Target, ornithine cyclodeaminase: MKRHATAHWSGNLADGTGSLTTQSGALSDHAYSFKARFEDESGTSGTNPEELLAAAHAGCFTMQLSHLLAENGTPATDLDTKCIVSVEPKDGGGFEITRSALTLTAVVEGIEQDDFDAIADKAKNGCPMSVALGAIDITLGTQLQ

Starting binder, an antibody Fv: VH: QVQLQESGPGLVAPSQSLSITCTVSGFSLTGSLLNWVRQPPGKGLEWLGMIWDERIISYNSALKSRLSISKDNSKSQVFLKMNSLHTDDTARYYCARLGSRGRIYWGQGTTLTVSS VL: DIVLTQSPASLSASVGETVTITCRASGNIDDDLAWYQQKQGKSPQLLVYYADELNDGVPSRFSGSGSGTQYSLKINSLQPDDFGSYYCQHRDLFSLTFGGGTKLEIK

Backbone model:
């Protein structure tokens, strides 16, 4: 199975503008810029590659966890996942992604805490996005309600 | 080894302008985040601004109207200019390179006294 | 702009005591908080990053904690070398903010 996205960019980094299009149309010529990526700490003035990566990781982890909980005979009622992706300056210049931090709040009937923790950790380590991000720190905090 | 050395005028009169130079070695200035931070005597640290690229510069919003940061990659130098000096601007001025995981590579700092 | 409110501004304590310094952010900073120690006449030295990760070579009597907008640095069993100033610090990629500092003095 293949999925694609395209990016277009005009101008230099600081003053240029770009657009993103995904296959599904979730983004369609959606504008992004350096200013929206790096100069708006609120992160609400546009999209950026790191928030798209955070969405991908949160979604991938949540789907994997849902599957594993159902296999355990304890399907989830609710799973709410937040993912925070950190971008930092690296030695030698430029930037790197250093961390993807997952925080999960879950409603799962009939599961013991120890079983839940083991299954959540398995989802964190086993989801395809976590495997792809193997070079960075991945953390998981959980709250079972 | 990473080194940063600030040099400046030492003493400047009020209403005049400050120019401080940070000379770096042991790393490429191109692609590095360089910061200016000051510390008044007996007081806390105050971030002034940073530069990554000649066009990518961020300033402390309270001081933005008086500050200008620039650099010359070929000389391995970063520059801080501050206009309309007040006696409150008396401080030790540092340049600093940011690294990952909380690392900051500080210069030794240079003291500016603003006095008539 | 994120503002860090650090408290107390000064603190007197004896060797062997345990102290806690707090740092409150004006908005959620998602554990992107560091703690620095500064001795008189020296540049700041990193103690903790990512809110609770101890920098290499820092004694285990130092620890950081917190999340969201509320963070703390705890120093167990104070030693003579621990007296000085402490700063919390938050960074985004192109912005840097320090707390107002805490002077820790011998009682």

The site combines a hydrophobic patch (L13, F34, F38, P89, F95) with charged residues, including E41, K82, E88, D91, R99 and D137. Binder residues carry H: or L: for the heavy or light chain, and target residues have no prefix. Numbering runs sequentially along each chain. Every complex here is a model, so structures and binding outcomes are predictions, not measurements.

## Mutant 1

In which direction do D to T at position L:30 and Y to F at L:50 push binding? Downward, by prediction. In the parent sequence, L:D30 forms a salt bridge with K82, and L:Y50 hydrogen-bonds to E88 and T98. The swaps remove a charge and a hydroxyl, either of which could matter. The mutant cannot be placed reliably, so its contacts are unknown.

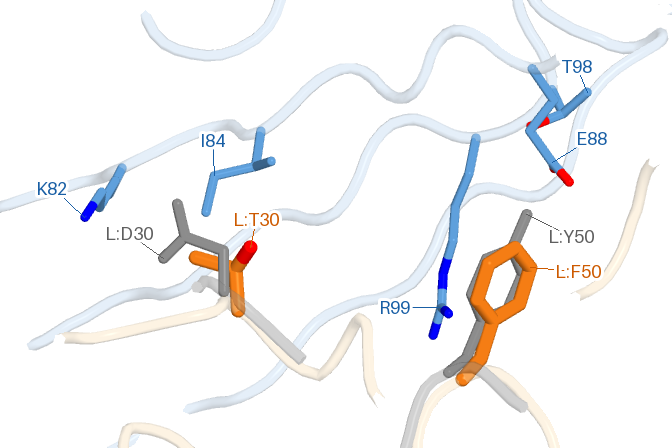
The swaps at L:30 and L:50 near K82, E88 and T98, with old side chains gray, new ones orange and target residues blue. Dashes in these pictures mark polar contacts in a single prediction; some don't hold up in repeat predictions, and the text doesn't count them.

## Mutant 2

How does binding fare with L to D at H:33, R to E at H:55 and D to I at L:30? Predicted binding is severely impaired, with no trustworthy pose. H:L33 rests on P89 and F95, a poor setting for a charge. The other swaps forfeit salt bridges from H:R55 to D15 and L:D30 to K82.

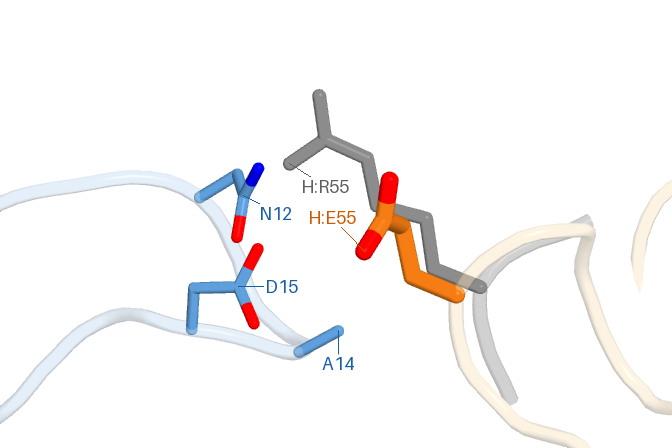
R to E at H:55 near A14 and D15, with the mutant laid onto the parent's pose.

## Mutant 3

Are R to Q at H:97, G to D at H:99 and L to I at L:93 an upgrade? No, they are a steep predicted downgrade, and the pose is uncertain. Acidic D91 loses its partner H:R97 and may repel the new H:D99. Isoleucine's earlier branching might also disturb the fit of L:93 against F38 and F95.

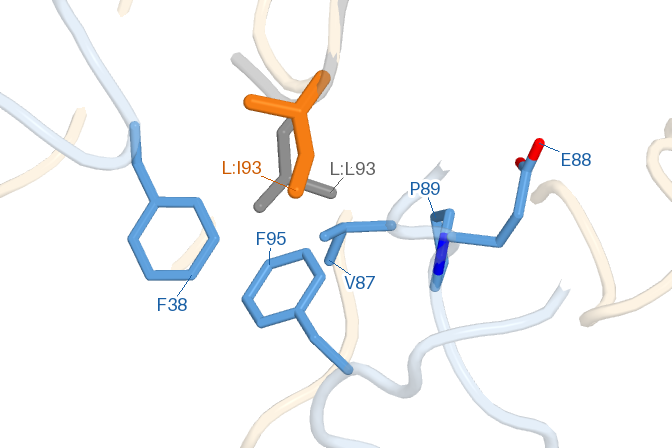
L to I at L:93 beside F38, E88 and F95.

## Mutant 4

What do R to E at H:55, Y to F at L:50 and D to N at L:92 do to affinity? Computed affinity increases, and this becomes the parent sequence. L:D92 sat near the like charge of E41, whereas neutral L:N92 hydrogen-bonds to it, a plausible source of the gain. L:F50 still lies against E88 and R99 without the hydroxyl's bonds. H:55 gives up A14 and D15, and H:S100 loses a backbone bond to P89.

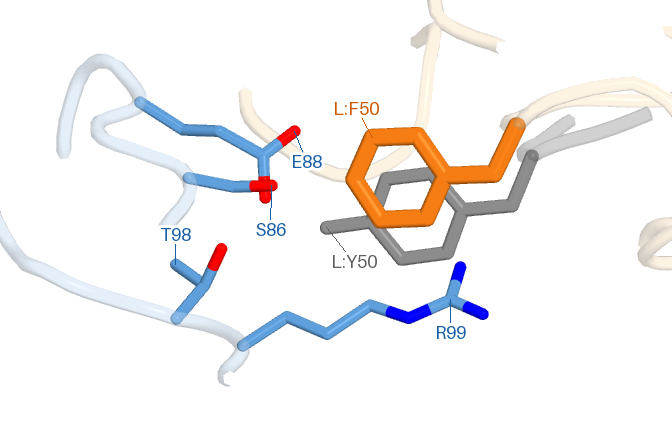
Y to F at L:50 beside E88, T98 and R99.

## Mutant 5

Which way do L to F at H:33 and L to M at H:34 move binding? Upward in the model, and both swaps are kept. H:F33 retains P89 and F95 and adds G94, suggesting that a broad ring covers this patch better. H:34 has no lasting target contact before or after. Elsewhere, H:L98 reaches P89 while L:F94 leaves F95.

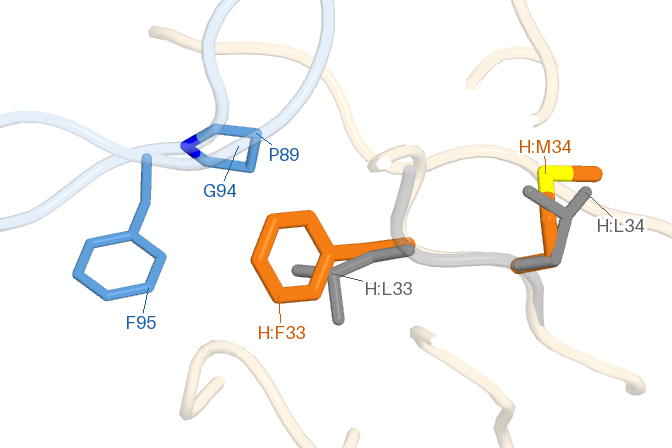
L to F at H:33 and L to M at H:34, with P89, G94 and F95.

## Mutant 6

What is the outcome of R to P at H:97, D to N at L:30 and N to S at L:92? Binding is predicted to suffer badly, and no dependable pose emerges. Proline cannot supply the hydrogen bond from H:R97 to the D91 backbone. Asparagine lacks the charge that pairs with K82, and serine may be too short to bond with E41 and the F38 backbone.

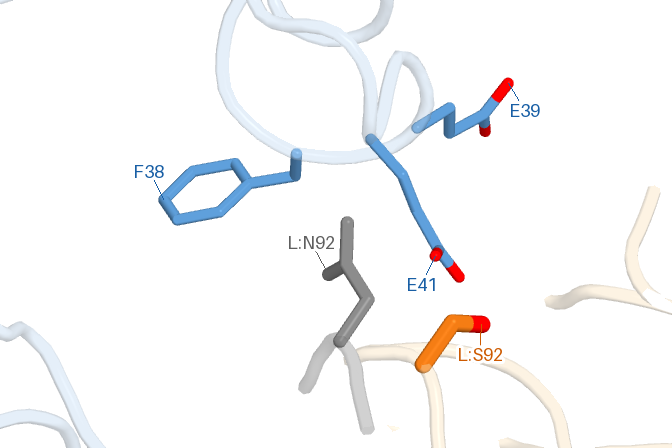
N to S at L:92 near F38 and E41.

## Mutant 7

Do F to G at H:33 and E to G at L:53 improve on the parent sequence? No, the model shows a major downgrade. Glycine abandons both the ring's contacts with P89, G94 and F95 and the salt bridge from L:E53 to R99. H:W52 reaches P89 and L:F94 regains F95, apparently without compensating.

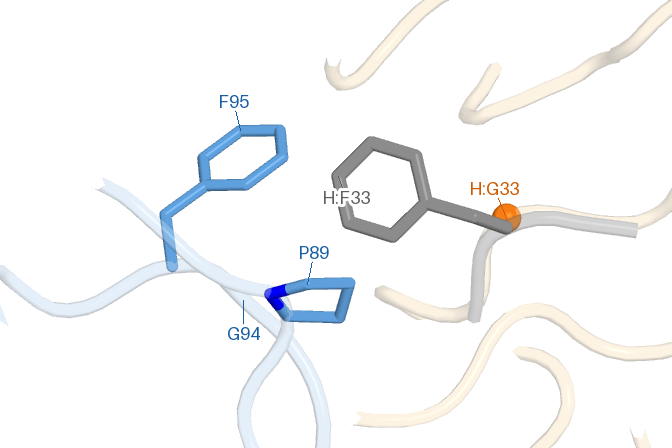
F to G at H:33 beside P89, G94 and F95.

## Mutant 8

How does affinity respond to L to P at H:98, G to L at H:99 and D to S at L:32? Predicted affinity increases, and all three swaps enter the parent sequence. H:98 eases away from P89, while H:L99 now leans on D91. H:R103 gains a salt bridge with D91, perhaps through a reshaped loop, and L:F50 reaches S86. L:32 stays off the target. No swap can be credited alone.

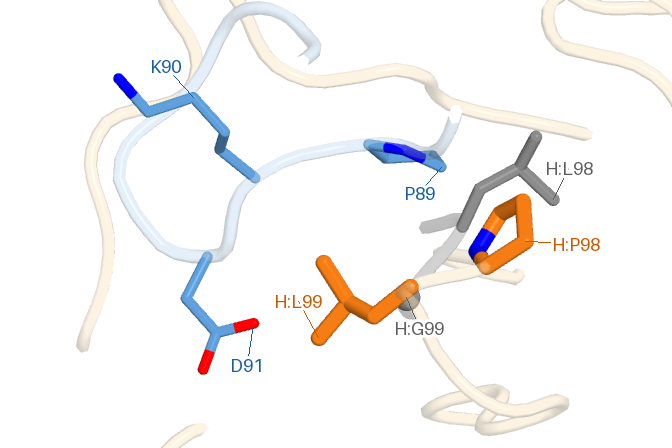
L to P at H:98 and G to L at H:99, near P89 and D91.

## Mutant 9

Where do L to M at H:99, R to T at H:103 and F to Y at L:94 take binding? Downward, in the prediction. H:M99 spreads across P89, K90 and D91, and L:Y94 keeps F34 and F38. H:T103, however, loses the salt bridge to D91, which may outweigh the extra packing.

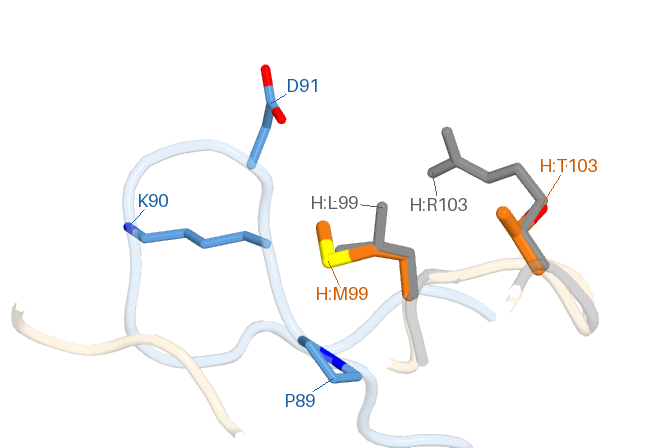
L to M at H:99 and R to T at H:103, near P89, K90 and D91.

## Mutant 10

How does binding fare with I to V at H:56 and F to L at L:94? Modelled binding is essentially unchanged, so the parent sequence stays. H:V56 still meets F34, and L:L94 keeps F34 and F38 while adding E39. Smaller hydrophobic side chains seem adequate here.

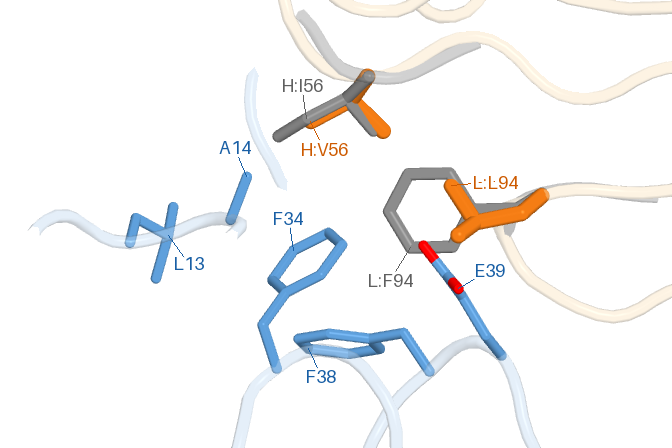
I to V at H:56 and F to L at L:94, beside F34, F38 and E39.

## Mutant 11

Are F to L at H:33, P to V at H:98 and F to Y at L:50 an upgrade? No, they are a large predicted downgrade. H:L33 holds only P89, losing G94 and F95, and H:V98 grazes P89 as proline did. H:E55 now approaches the like charge of D15. L:Y50 leaves S86 but restores its hydrogen bonds to E88 and T98, which do not rescue the mutant.

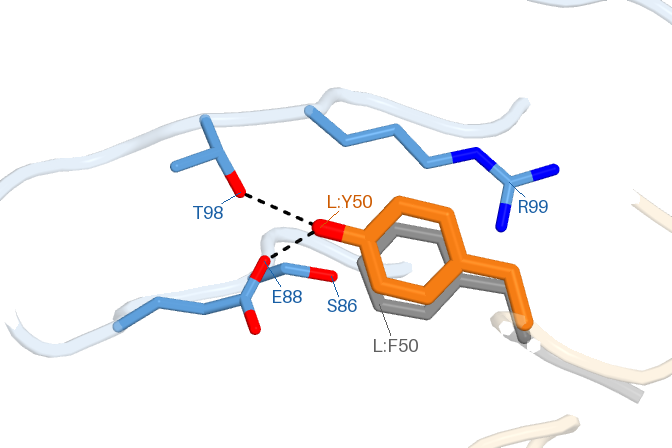
F to Y at L:50 beside S86, E88 and T98.

## Mutant 12

What do F to I at L:50 and L to N at L:93 do to affinity? Computed affinity falls sharply, with no reliable placement. L:F50 covered S86, E88 and R99, while L:L93 nestled among F38, V87, E88, P89 and F95. Losing a flat ring and making that leucine polar could each be costly.

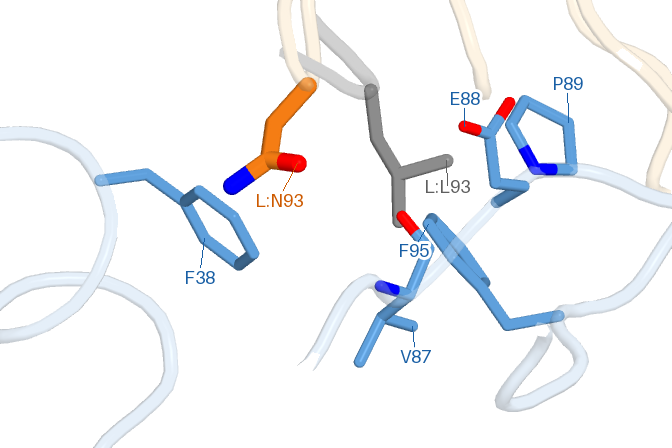
L to N at L:93 among F38, V87, P89 and F95.

## Mutant 13

In which direction do L to D at H:99 and S to Q at L:95 push binding? Far downward, by prediction. H:D99 only skims E88, P89 and D91. H:S100 and H:R101 lose their E88 contacts, and H:R103 its bridge to D91, suggesting that the acidic surface repels the new charge. L:95 merely brushes E41 either way.

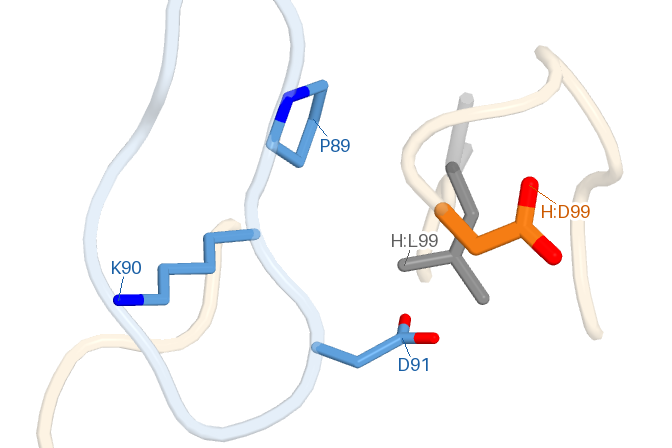
L to D at H:99 near P89 and D91.

## Mutant 14

What is the outcome of F to H at H:33 and E to F at L:53? Predicted binding is impaired. The smaller, more polar ring of H:H33 keeps P89 and F95 but misses G94. L:F53 trades the salt bridge with R99 for glancing contact with R99 and T139. Both losses may contribute.

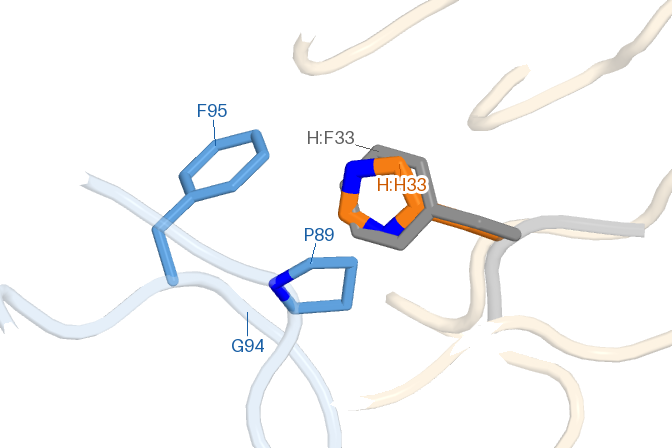
F to H at H:33 beside P89, G94 and F95.

## Mutant 15

Do L to I at H:99, F to L at L:50 and L to F at L:93 improve on the parent sequence? No, the predicted downgrade is severe and the pose unresolved. All three stay hydrophobic, so shape may be the problem. For example, a ring could crowd the space L:L93 fills by F38 and F95.

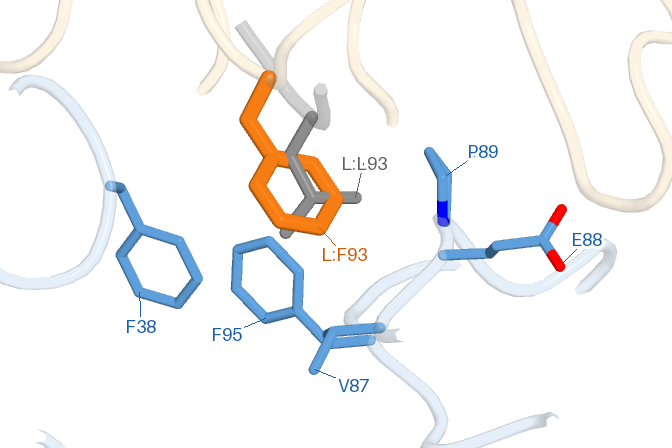
L to F at L:93 among F38, P89 and F95.

## Mutant 16

How does affinity respond to N to K at L:92 and L to N at L:93? Modelled affinity drops steeply. L:K92 turns the hydrogen bond with E41 into a salt bridge, but L:H90 loses its own bond there. L:N93 keeps F38 and bonds to the R37 backbone, yet leaves V87, E88, P89 and F95. That lost packing probably outweighs the new polar contacts.

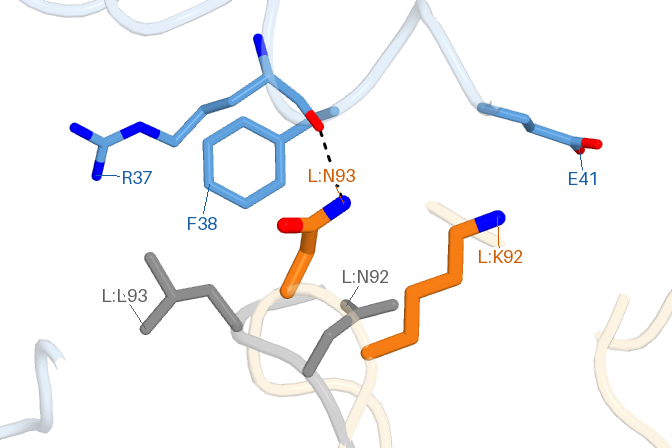
N to K at L:92 and L to N at L:93 near R37, F38 and E41, with the old binder laid onto the new pose.

## Mutant 17

Which way do W to F at H:52, I to V at H:56 and G to Y at H:102 move binding? Downward in the model. H:W52 pressed against L13 and F95, whereas the smaller H:F52 only grazes G94, the likeliest cause. H:V56 keeps F34, and H:Y102 hardly reaches E88, much like glycine.

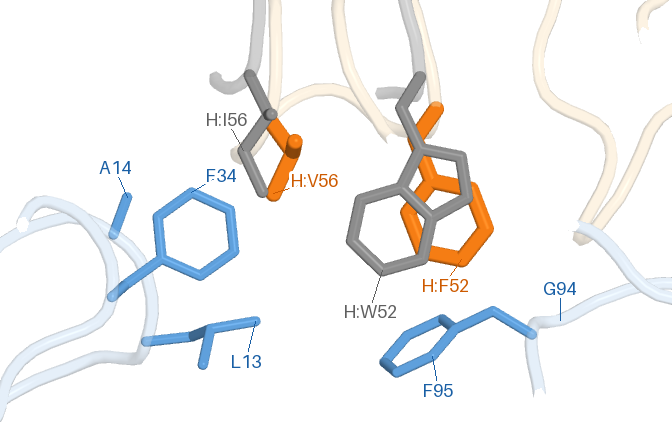
W to F at H:52 and I to V at H:56, near L13, F34 and F95.

## The resulting design

Mutant 8, which also carries the swaps of mutants 4 and 5, is the best overall. It is predicted to bind far better than the start, with moderate confidence in its interface.

Its sequence: VH: QVQLQESGPGLVAPSQSLSITCTVSGFSLTGSFMNWVRQPPGKGLEWLGMIWDEEIISYNSALKSRLSISKDNSKSQVFLKMNSLHTDDTARYYCARPLSRGRIYWGQGTTLTVSS VL: DIVLTQSPASLSASVGETVTITCRASGNIDDSLAWYQQKQGKSPQLLVYFADELNDGVPSRFSGSGSGTQYSLKINSLQPDDFGSYYCQHRNLFSLTFGGGTKLEIK

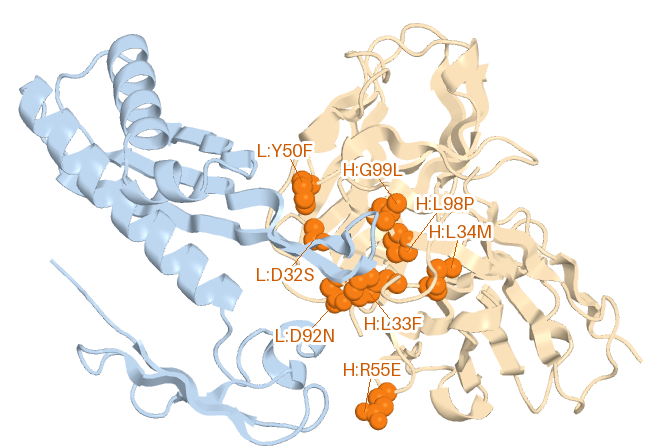
The final complex, with the target pale blue, the binder pale orange and side chains that differ from the start as orange spheres.

## What this target wants

Since swaps always came in groups, each preference is an inference. The predictions favor well-fitted hydrophobic side chains around P89 and F95: phenylalanine at H:33, tryptophan at H:52 and leucine at L:93. They also favor phenylalanine at L:50 over E88 and R99, and leucine at H:99 against D91. H:56 and L:94 appear to tolerate smaller hydrophobic residues.

Around this core, the models favor complementary partners: L:D30 for K82, L:E53 for R99, H:R97 and H:R103 for D91, and neutral L:N92 for E41. They argue against acidic side chains at H:99 or L:92, small or polar ones at H:33, and giving up the packing of L:L93 for extra polar bonds.